# Exploring the interface between a minibinder and an addiction module antidote protein

The surface covered by this 63-residue minibinder runs from a short strand near the N terminus of its target, an addiction module antidote protein, across neighboring helices with a mix of aromatic, small and charged side chains. The binder meets it with two helices, a loop and a strand of its own. All structures and binding outcomes here are computed, not measured.

Target sequence: MTTKTTLFDAADYLDTPERQVAYITAALKSGDADFVRDALGLVARARGMADIAKKAGLNRESLYKALGETGNPEFGTVMRIVNALGLTLSARQAPSGPAPKRRRTA

Starting binder: NNLSKKEKKEVIRDREQVAPFKLIVAVRKRNGAHPLSGAVEMSEEDQQIIIDAIDRLVELPKQ

Modelled complex:
């Protein structure tokens, strides 16, 4: 035995709304749809896939497929899943960059 | 074994901008974990790397 290993499922650690929101927010900031889909999948698993599927109007298999590595869900499906997770989305201006012409103080 | 040398470098490089979803995807690809479950066998060290990355996200300003 060279290294102790145990089964790790990140969904088990995403067990509070604060962690779930922070995780999804980070994926959204990445601007990468695949990372967003994966994050929604992990949070859906953390909340309970069967329950989330029912709330989203999907059977469990369809939810797994939509959020799986090869999934390409329509945006309407994505919004059903977001709402089923008990989340709302809001928009705010993306940071356009650092403050212009900021002087260094030290 | 669990996280490759390249994956561990990616964590170090991203300490200020923690991206646990990148690490999770990378491990899933390497270990062949079920894509929908995301569960994989990992060393405690590698698990802690991912957990710390998630904790750092929680500490970031949300405003």
């Amino acid at each position: 035995m060279t290294t102790k290993t145990t089964l790790f499922d990140a969904a088990d650690y995403l067990d509070t709304p604060e962690r779930q929101v922070a995780y999804i927010t980070a994926a959204l900031k990445s601007g990468d749809a695949d990372f967003v889909r994966d994050a929604l999948g992990l949070v859906a698993r953390a909340r309970g896939m069967a329950d989330i599927a029912k709330k989203a109007g999907l059977n469990r298999e369809s939810l797994y497929k939509a959020l799986g590595e090869t999934g390409n869900p329509e945006f309407g499906t994505v919004m059903r899943i977001v709402n089923a997770l008990g989340l709302t989305l809001s928009a705010r201006q993306a940071p356009s960059g650092p403050a212009p012409k900021r002087r260094r103080t030290a | 074994n669990n996280l490759s040398k390249k994956e561990k470098k990616e964590v170090i490089r991203d300490r200020e901008q923690v991206a646990p979803f990148k690490l999770i995807v990378a491990v899933r690809k390497r270990n062949g974990a079920h894509p929908l479950s995301g569960a994989v066998e990992m060393s405690e060290e590698d698990q802690q790397i991912i957990i710390d990355a998630i904790d750092r996200l929680v500490e970031l300003p949300k405003q």

Each candidate changes the baseline, the best binder so far. Residues belong to the binder unless marked as the target's.

## V25F/S37G

What comes of a larger residue in the first helix and a glycine in the loop? V25F/S37G ranks about level with the baseline and is not kept. F25 retains valine's contacts with target F35 and D38 and adds target D34, while G37 loses a backbone hydrogen bond to target R45. The binder shifts, and F21 leaves target Y23 and A27, so gains and losses may cancel.

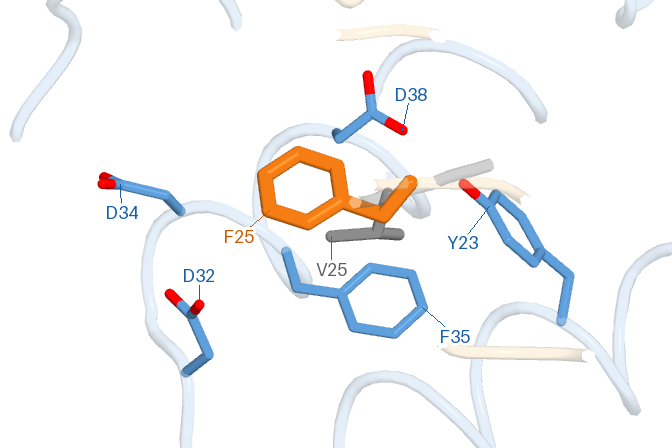
V25F near target D34, F35 and D38, with the old binder laid onto the new pose, the old side chain gray, the new one orange and target residues blue. Dashes in these pictures mark polar contacts in a single prediction; a bond that most other predictions lack is treated as absent in the text.

## A39L/I51P/V58E

How does a loop leucine fare alongside proline and glutamate in the second helix? A39L/I51P/V58E is predicted to impair binding. In the baseline, A39 rests against target L7 and D9, I51 against target F8 and Y13, and V58 against target E18 and R19. The candidate cannot be placed reliably. Proline's tendency to break helices is one possible cause.

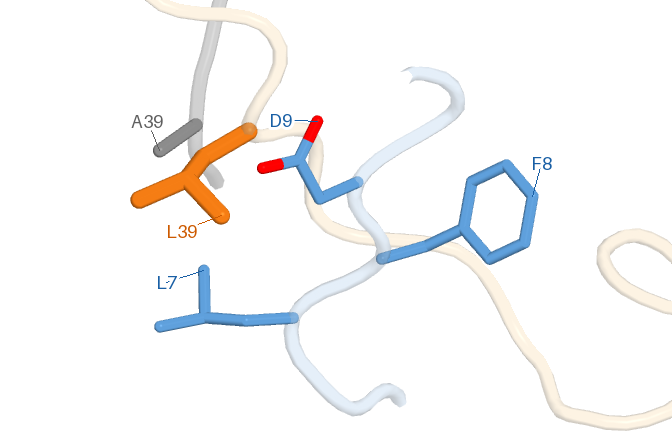
A39L beside target L7, F8 and D9.

## M42F/Q47L/D55M

What if the strand and second helix become more hydrophobic? M42F/Q47L/D55M ranks worse, and its bound arrangement is uncertain. The Q47 and D55 side chains hydrogen-bond to target T6 and Y13, respectively, roles their replacements cannot fill. Phenylalanine might also fit against target F8 less easily than the flexible M42.

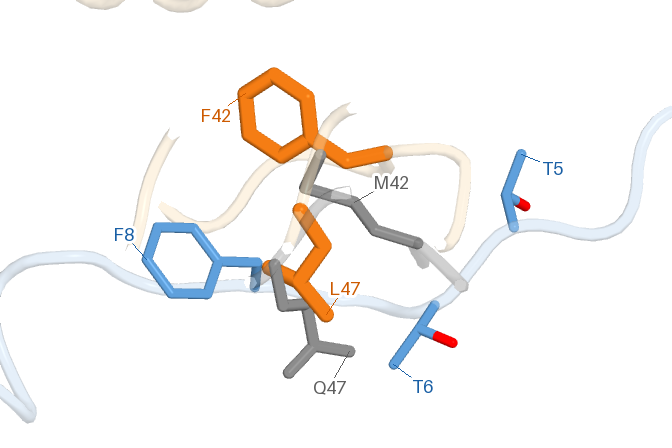
M42F and Q47L with target T5, T6 and F8.

## K22R/L36N

Does it matter if lysine becomes arginine and a loop residue turns polar? K22R/L36N leaves predicted binding essentially unchanged, so the starting design stays. Position 22 trades contact with target F35 for a salt bridge to target D32. N36 only grazes target Y64, where leucine was seated, perhaps offsetting the new charge pair.

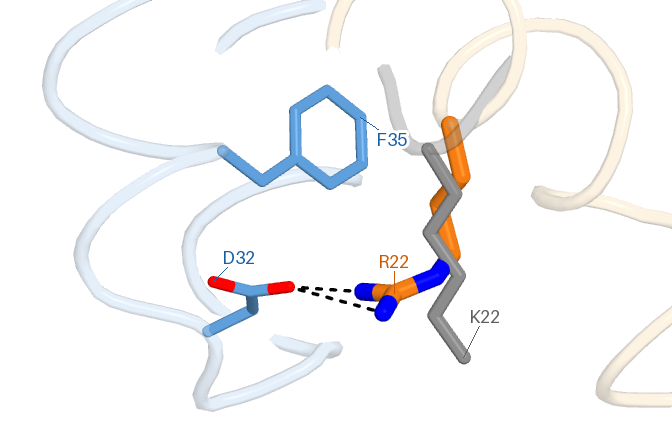
K22R with target D32 and F35.

## I51M/L57E

What do methionine and glutamate do in the second helix? I51M/L57E is predicted to improve binding and becomes the baseline. M51 covers target F8 and Y13, as isoleucine did. E57 keeps leucine's contact with target A26 but gives up target A22 and Y23. Elsewhere, R28 gains target L42, and P35 gains target D38 and E69. The local contacts do not explain the improvement.

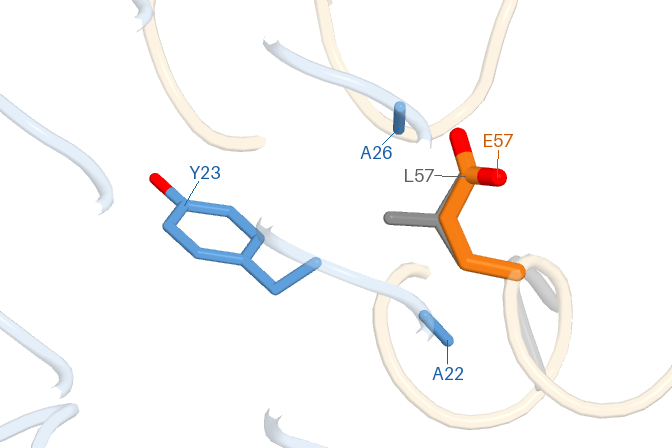
L57E beside target A22, Y23 and A26.

## Q47I/D55T/E57R

How does the same helix respond to isoleucine, threonine and a charge reversal? Q47I/D55T/E57R is expected to be a much weaker binder. No dependable structure emerges, but isoleucine cannot reproduce Q47's hydrogen bond to target T6, and threonine cannot replace D55's salt bridge to target R19. The effect of arginine at position 57, previously against target A26, is unclear.

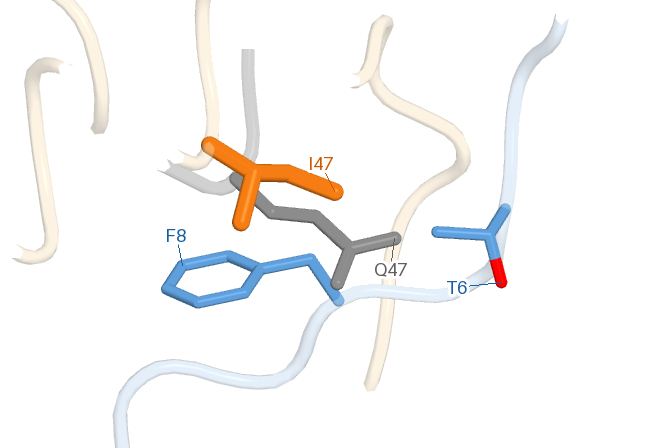
Q47I near target T6 and F8.

## M42Q/S43Q/K62Q

What happens with glutamine at three positions? M42Q/S43Q/K62Q is predicted to destabilize the complex greatly. Q42 preserves the backbone pairing with target T6 and the contact with target F8. Q43 settles against target T5, and position 62 loses a faint contact with target R92. A polar amide may suit the target's F8 ring poorly, though the contacts alone do not explain so large a drop.

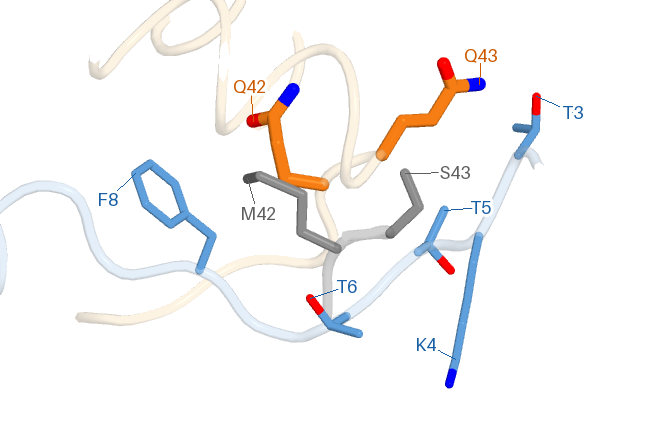
M42Q and S43Q along target T3, K4, T5, T6 and F8.

## F21W/A39Y/M51V

Where do two bulkier aromatics and a valine lead? F21W/A39Y/M51V ranks far worse. In the first helix, F21 lies among target Y23, A26, A27 and F35, whereas W21 retains only target F35, suggesting that it is too large for the site. V51 no longer reaches target F8. Y39 adds a hydrogen bond to target D12, apparently not enough to compensate.

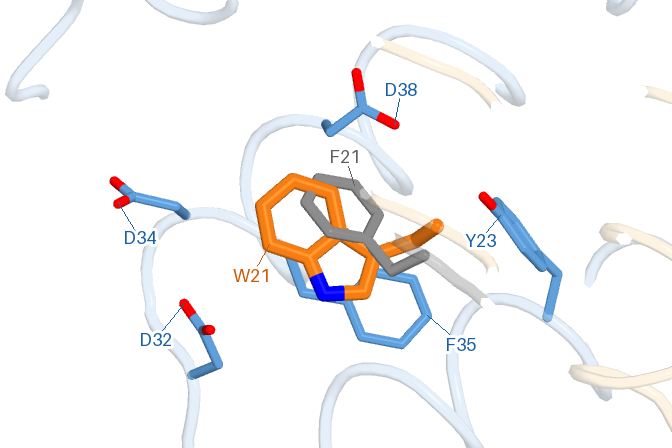
F21W near target Y23 and F35, with the old binder laid onto the new pose.

## S37G/M51I/E57I

What about a loop glycine with two helical isoleucines? S37G/M51I/E57I is expected to reduce affinity. G37 loses the backbone hydrogen bond to target R45, I51 still meets target F8 and Y13, and position 57 switches from target A26 to target Y23. Contacts also disappear between A39 and target F8 and between I54 and target L14, but no single cause stands out.

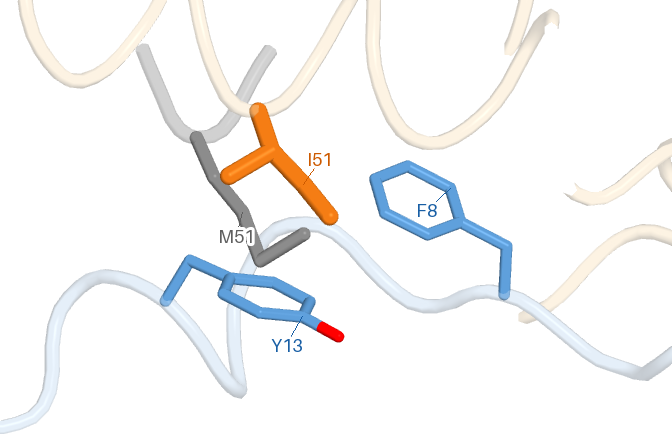
M51I against target F8 and Y13.

## I24L/A39H

Do a differently branched side chain and a loop histidine make a difference? I24L/A39H is expected to be a weaker binder. Position 24, in the first helix, moves from target Y23 to target F8. H39 keeps alanine's contacts with target L7 and D9 but loses target F8. Either new shape could disturb the fit beside the target's strand.

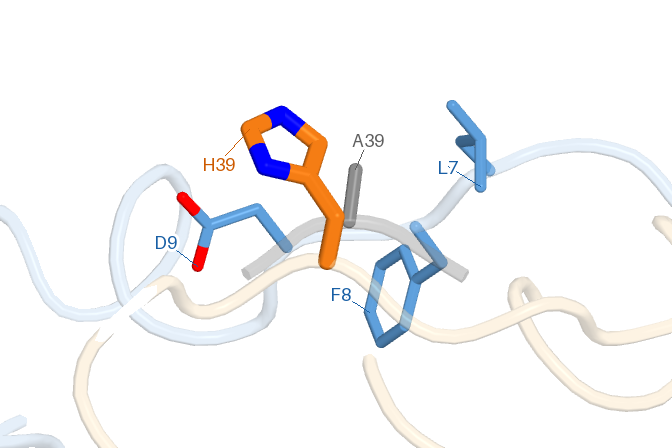
A39H with target L7, F8 and D9.

## M51V/I54V/D55L

How do two valines and a leucine sit on the second helix? M51V/I54V/D55L is predicted to impair binding severely, with no trustworthy placement. In the baseline, M51 and I54 together cover target F8, Y13, L14 and R19, and shorter side chains may leave gaps there. Leucine also cannot supply D55's hydrogen bond to target Y13 or its salt bridge to target R19.

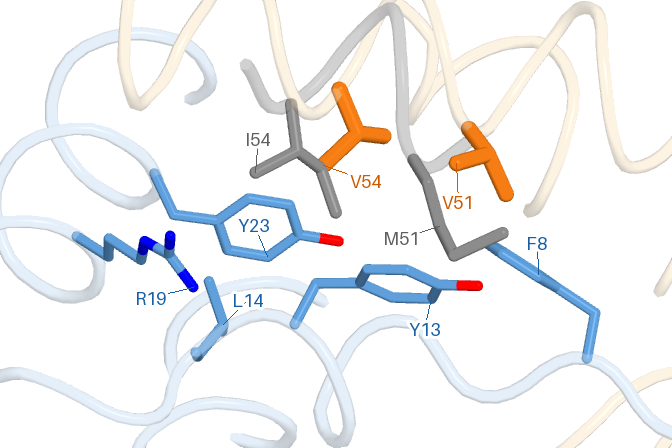
I54V and M51V among target F8, Y13, L14, R19 and Y23.

## F21L/R28M/E57I

What if a ring and two charges give way to nonaromatic hydrophobic residues? F21L/R28M/E57I ranks far better and is carried forward. L21 keeps phenylalanine's contacts with target Y23, A26, A27 and F35. I57 extends beyond target A26 to target A22 and Y23, a largely nonpolar patch. M28 gives up the salt bridge to target D38, while D14 gains bridges to target K29 and R92.

E57I also appeared in a candidate that ranked worse, so the credit belongs to the combination.

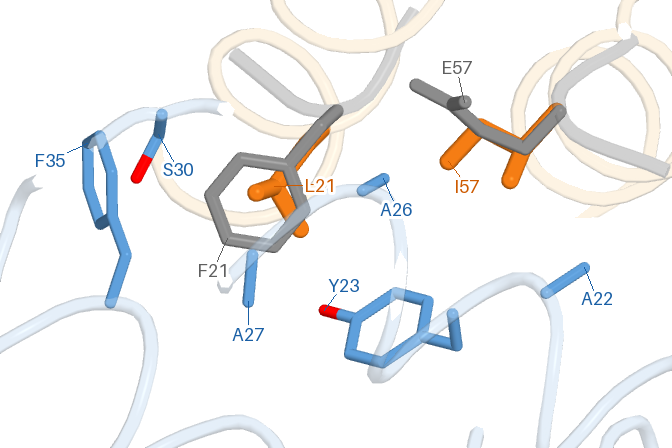
F21L and E57I with target A22, Y23, A26, A27 and F35.

## E41D/I50V/D55V

What follows from a shorter acid in the strand and valines in the second helix? E41D/I50V/D55V is predicted to destabilize the complex. D41 loses glutamate's hydrogen bond to target T5 and only skims target T6 and L7. V50 still meets target F8, but V55 lets go of target Y13 and R19. The lost polar contacts may outweigh a new salt bridge from E59 to target R19.

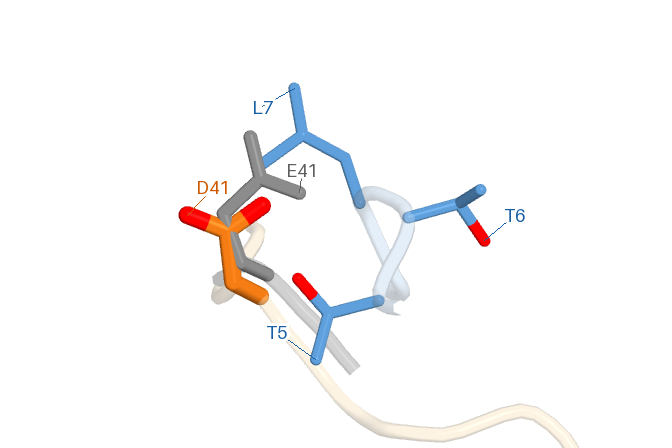
E41D beside target T5, T6 and L7.

## I24V/M51I

Does a conservative swap in each helix shift the prediction? I24V/M51I ranks about the same, and the baseline stands. V24 maintains contact with target Y23, and I51 with target F8 and Y13. Both positions seem to allow some variation while those aromatic partners remain covered.

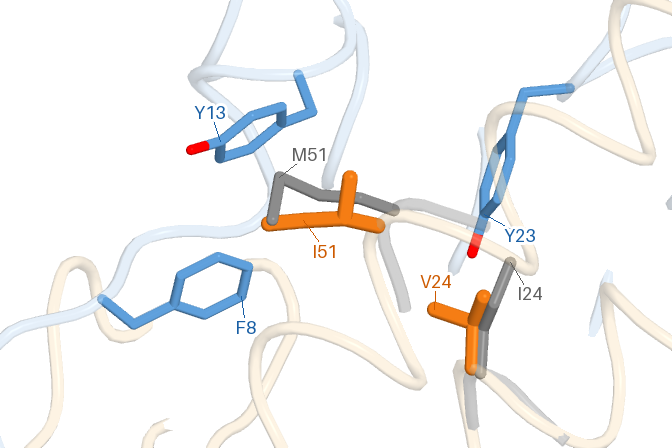
M51I and I24V with target F8, Y13 and Y23.

## D14N/S37A/D55E

How do close relatives of aspartate and serine perform? D14N/S37A/D55E is expected to lower affinity. Neutral N14 loses the first helix's salt bridges to target K29 and R92. E55 still pairs with target R19 but loses target Y13, suggesting that length matters here as well as charge. Position 37 remains at the fringe of target R45.

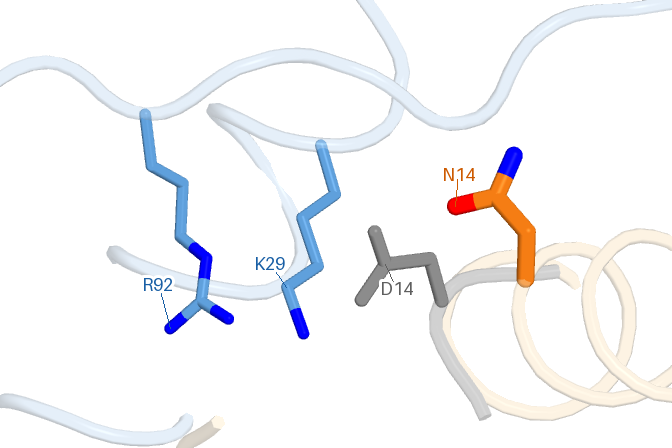
D14N near target K29 and R92.

## N1S/Q17M/P61Y

What do changes near both ends and a methionine in the first helix bring? N1S/Q17M/P61Y is predicted to stabilize the complex and becomes the baseline. M17 loses glutamine's hydrogen bond to target K29 but lies across target T25, A26 and K29. Y61 covers target V21, A22 and T25, whereas proline had no lasting partner. S1 makes no persistent contact, so broader coverage of this target helix is the likelier explanation.

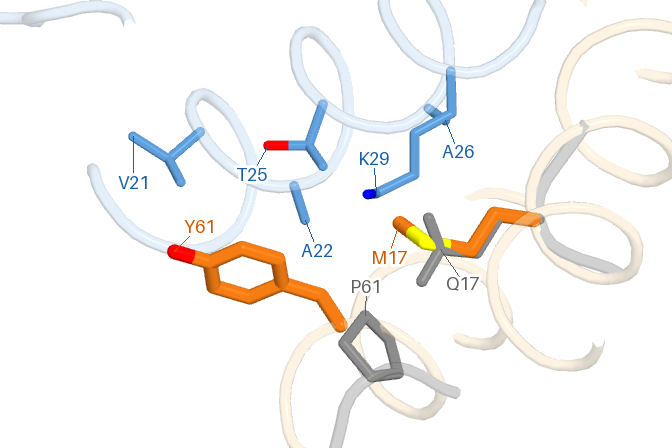
Q17M and P61Y along target V21, A22, T25, A26 and K29.

## K5P/I24V/D52A

What is the effect of an early proline and two trimmed side chains? K5P/I24V/D52A makes little difference to predicted binding and is not adopted. Helical positions 5 and 52 have no consistent target partner before or after, and V24 again preserves the contact with target Y23.

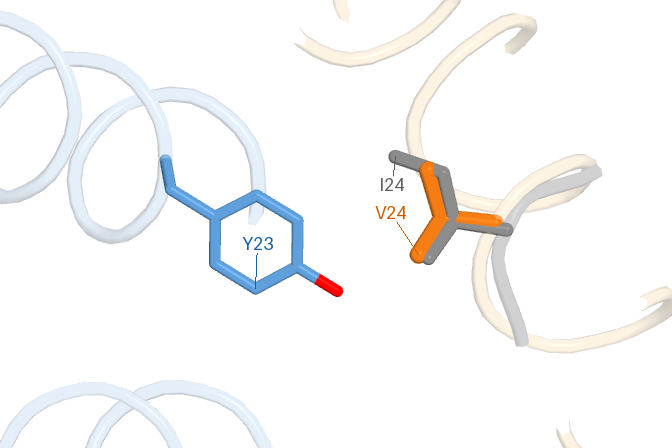
I24V beside target Y23.

## K9A/S37G

How does a first-helix alanine combine with the loop glycine? K9A/S37G ranks alongside the baseline, which is retained. Neither lysine nor alanine at position 9 holds onto the target, and position 37 only brushes target R45 either way.

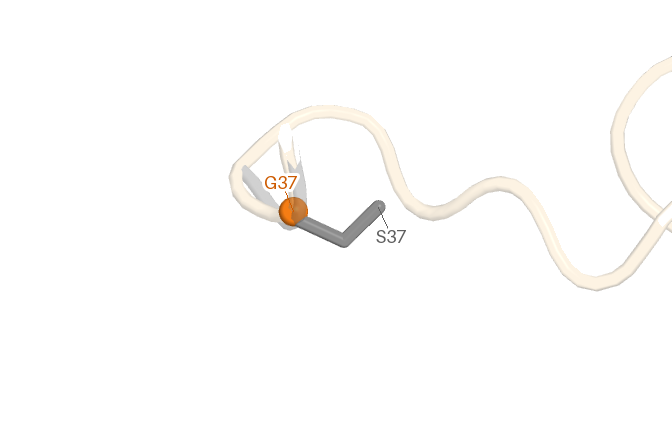
A close-up of S37G, with no target residue near enough to be drawn.

## The final design

The best design carries Q17M/F21L/R28M/I51M/L57I/P61Y together with N1S, and it ranks far better than the start.

Final binder: SNLSKKEKKEVIRDREMVAPLKLIVAVMKRNGAHPLSGAVEMSEEDQQIIMDAIDRIVELYKQ

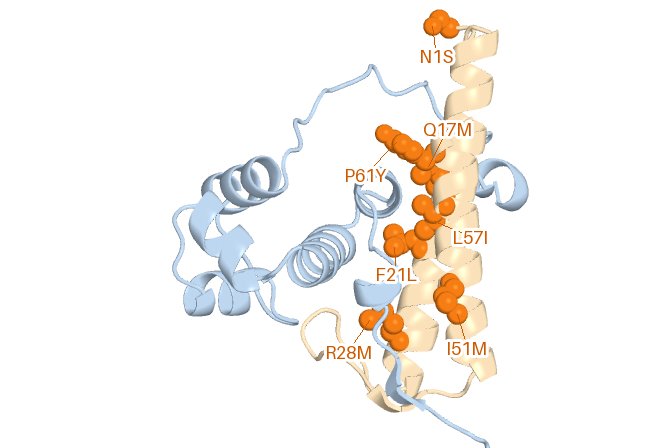
The whole final complex, with the target pale blue, the binder pale orange and side chains that differ from the start as orange spheres.

## What this target wants from a binder

Because the changes come in groups, preferences at single positions are inferences. The predictions favor a strand in which V40 and M42 pair with the backbone of target F8 and T6, supported by hydrogen bonds from E41 and Q47. Around it, they favor hydrophobic side chains at 42, 50, 51 and 54 over target F8 and Y13, with methionine or isoleucine workable at 51.

They also favor broad coverage of the target helix from V21 to K29, supplied by M17, L21, I57, Y61 and isoleucine or valine at 24. Two aspartates complement the target's polar groups: D14 pairs with target K29 and R92, and D55 with target Y13 and R19.

Every candidate that replaces D55 or enlarges A39 ranks worse. The predictions likewise disfavor combinations that replace M42 or Q47, shorten E41, neutralize D14, put tryptophan at 21, or put proline or valine at 51.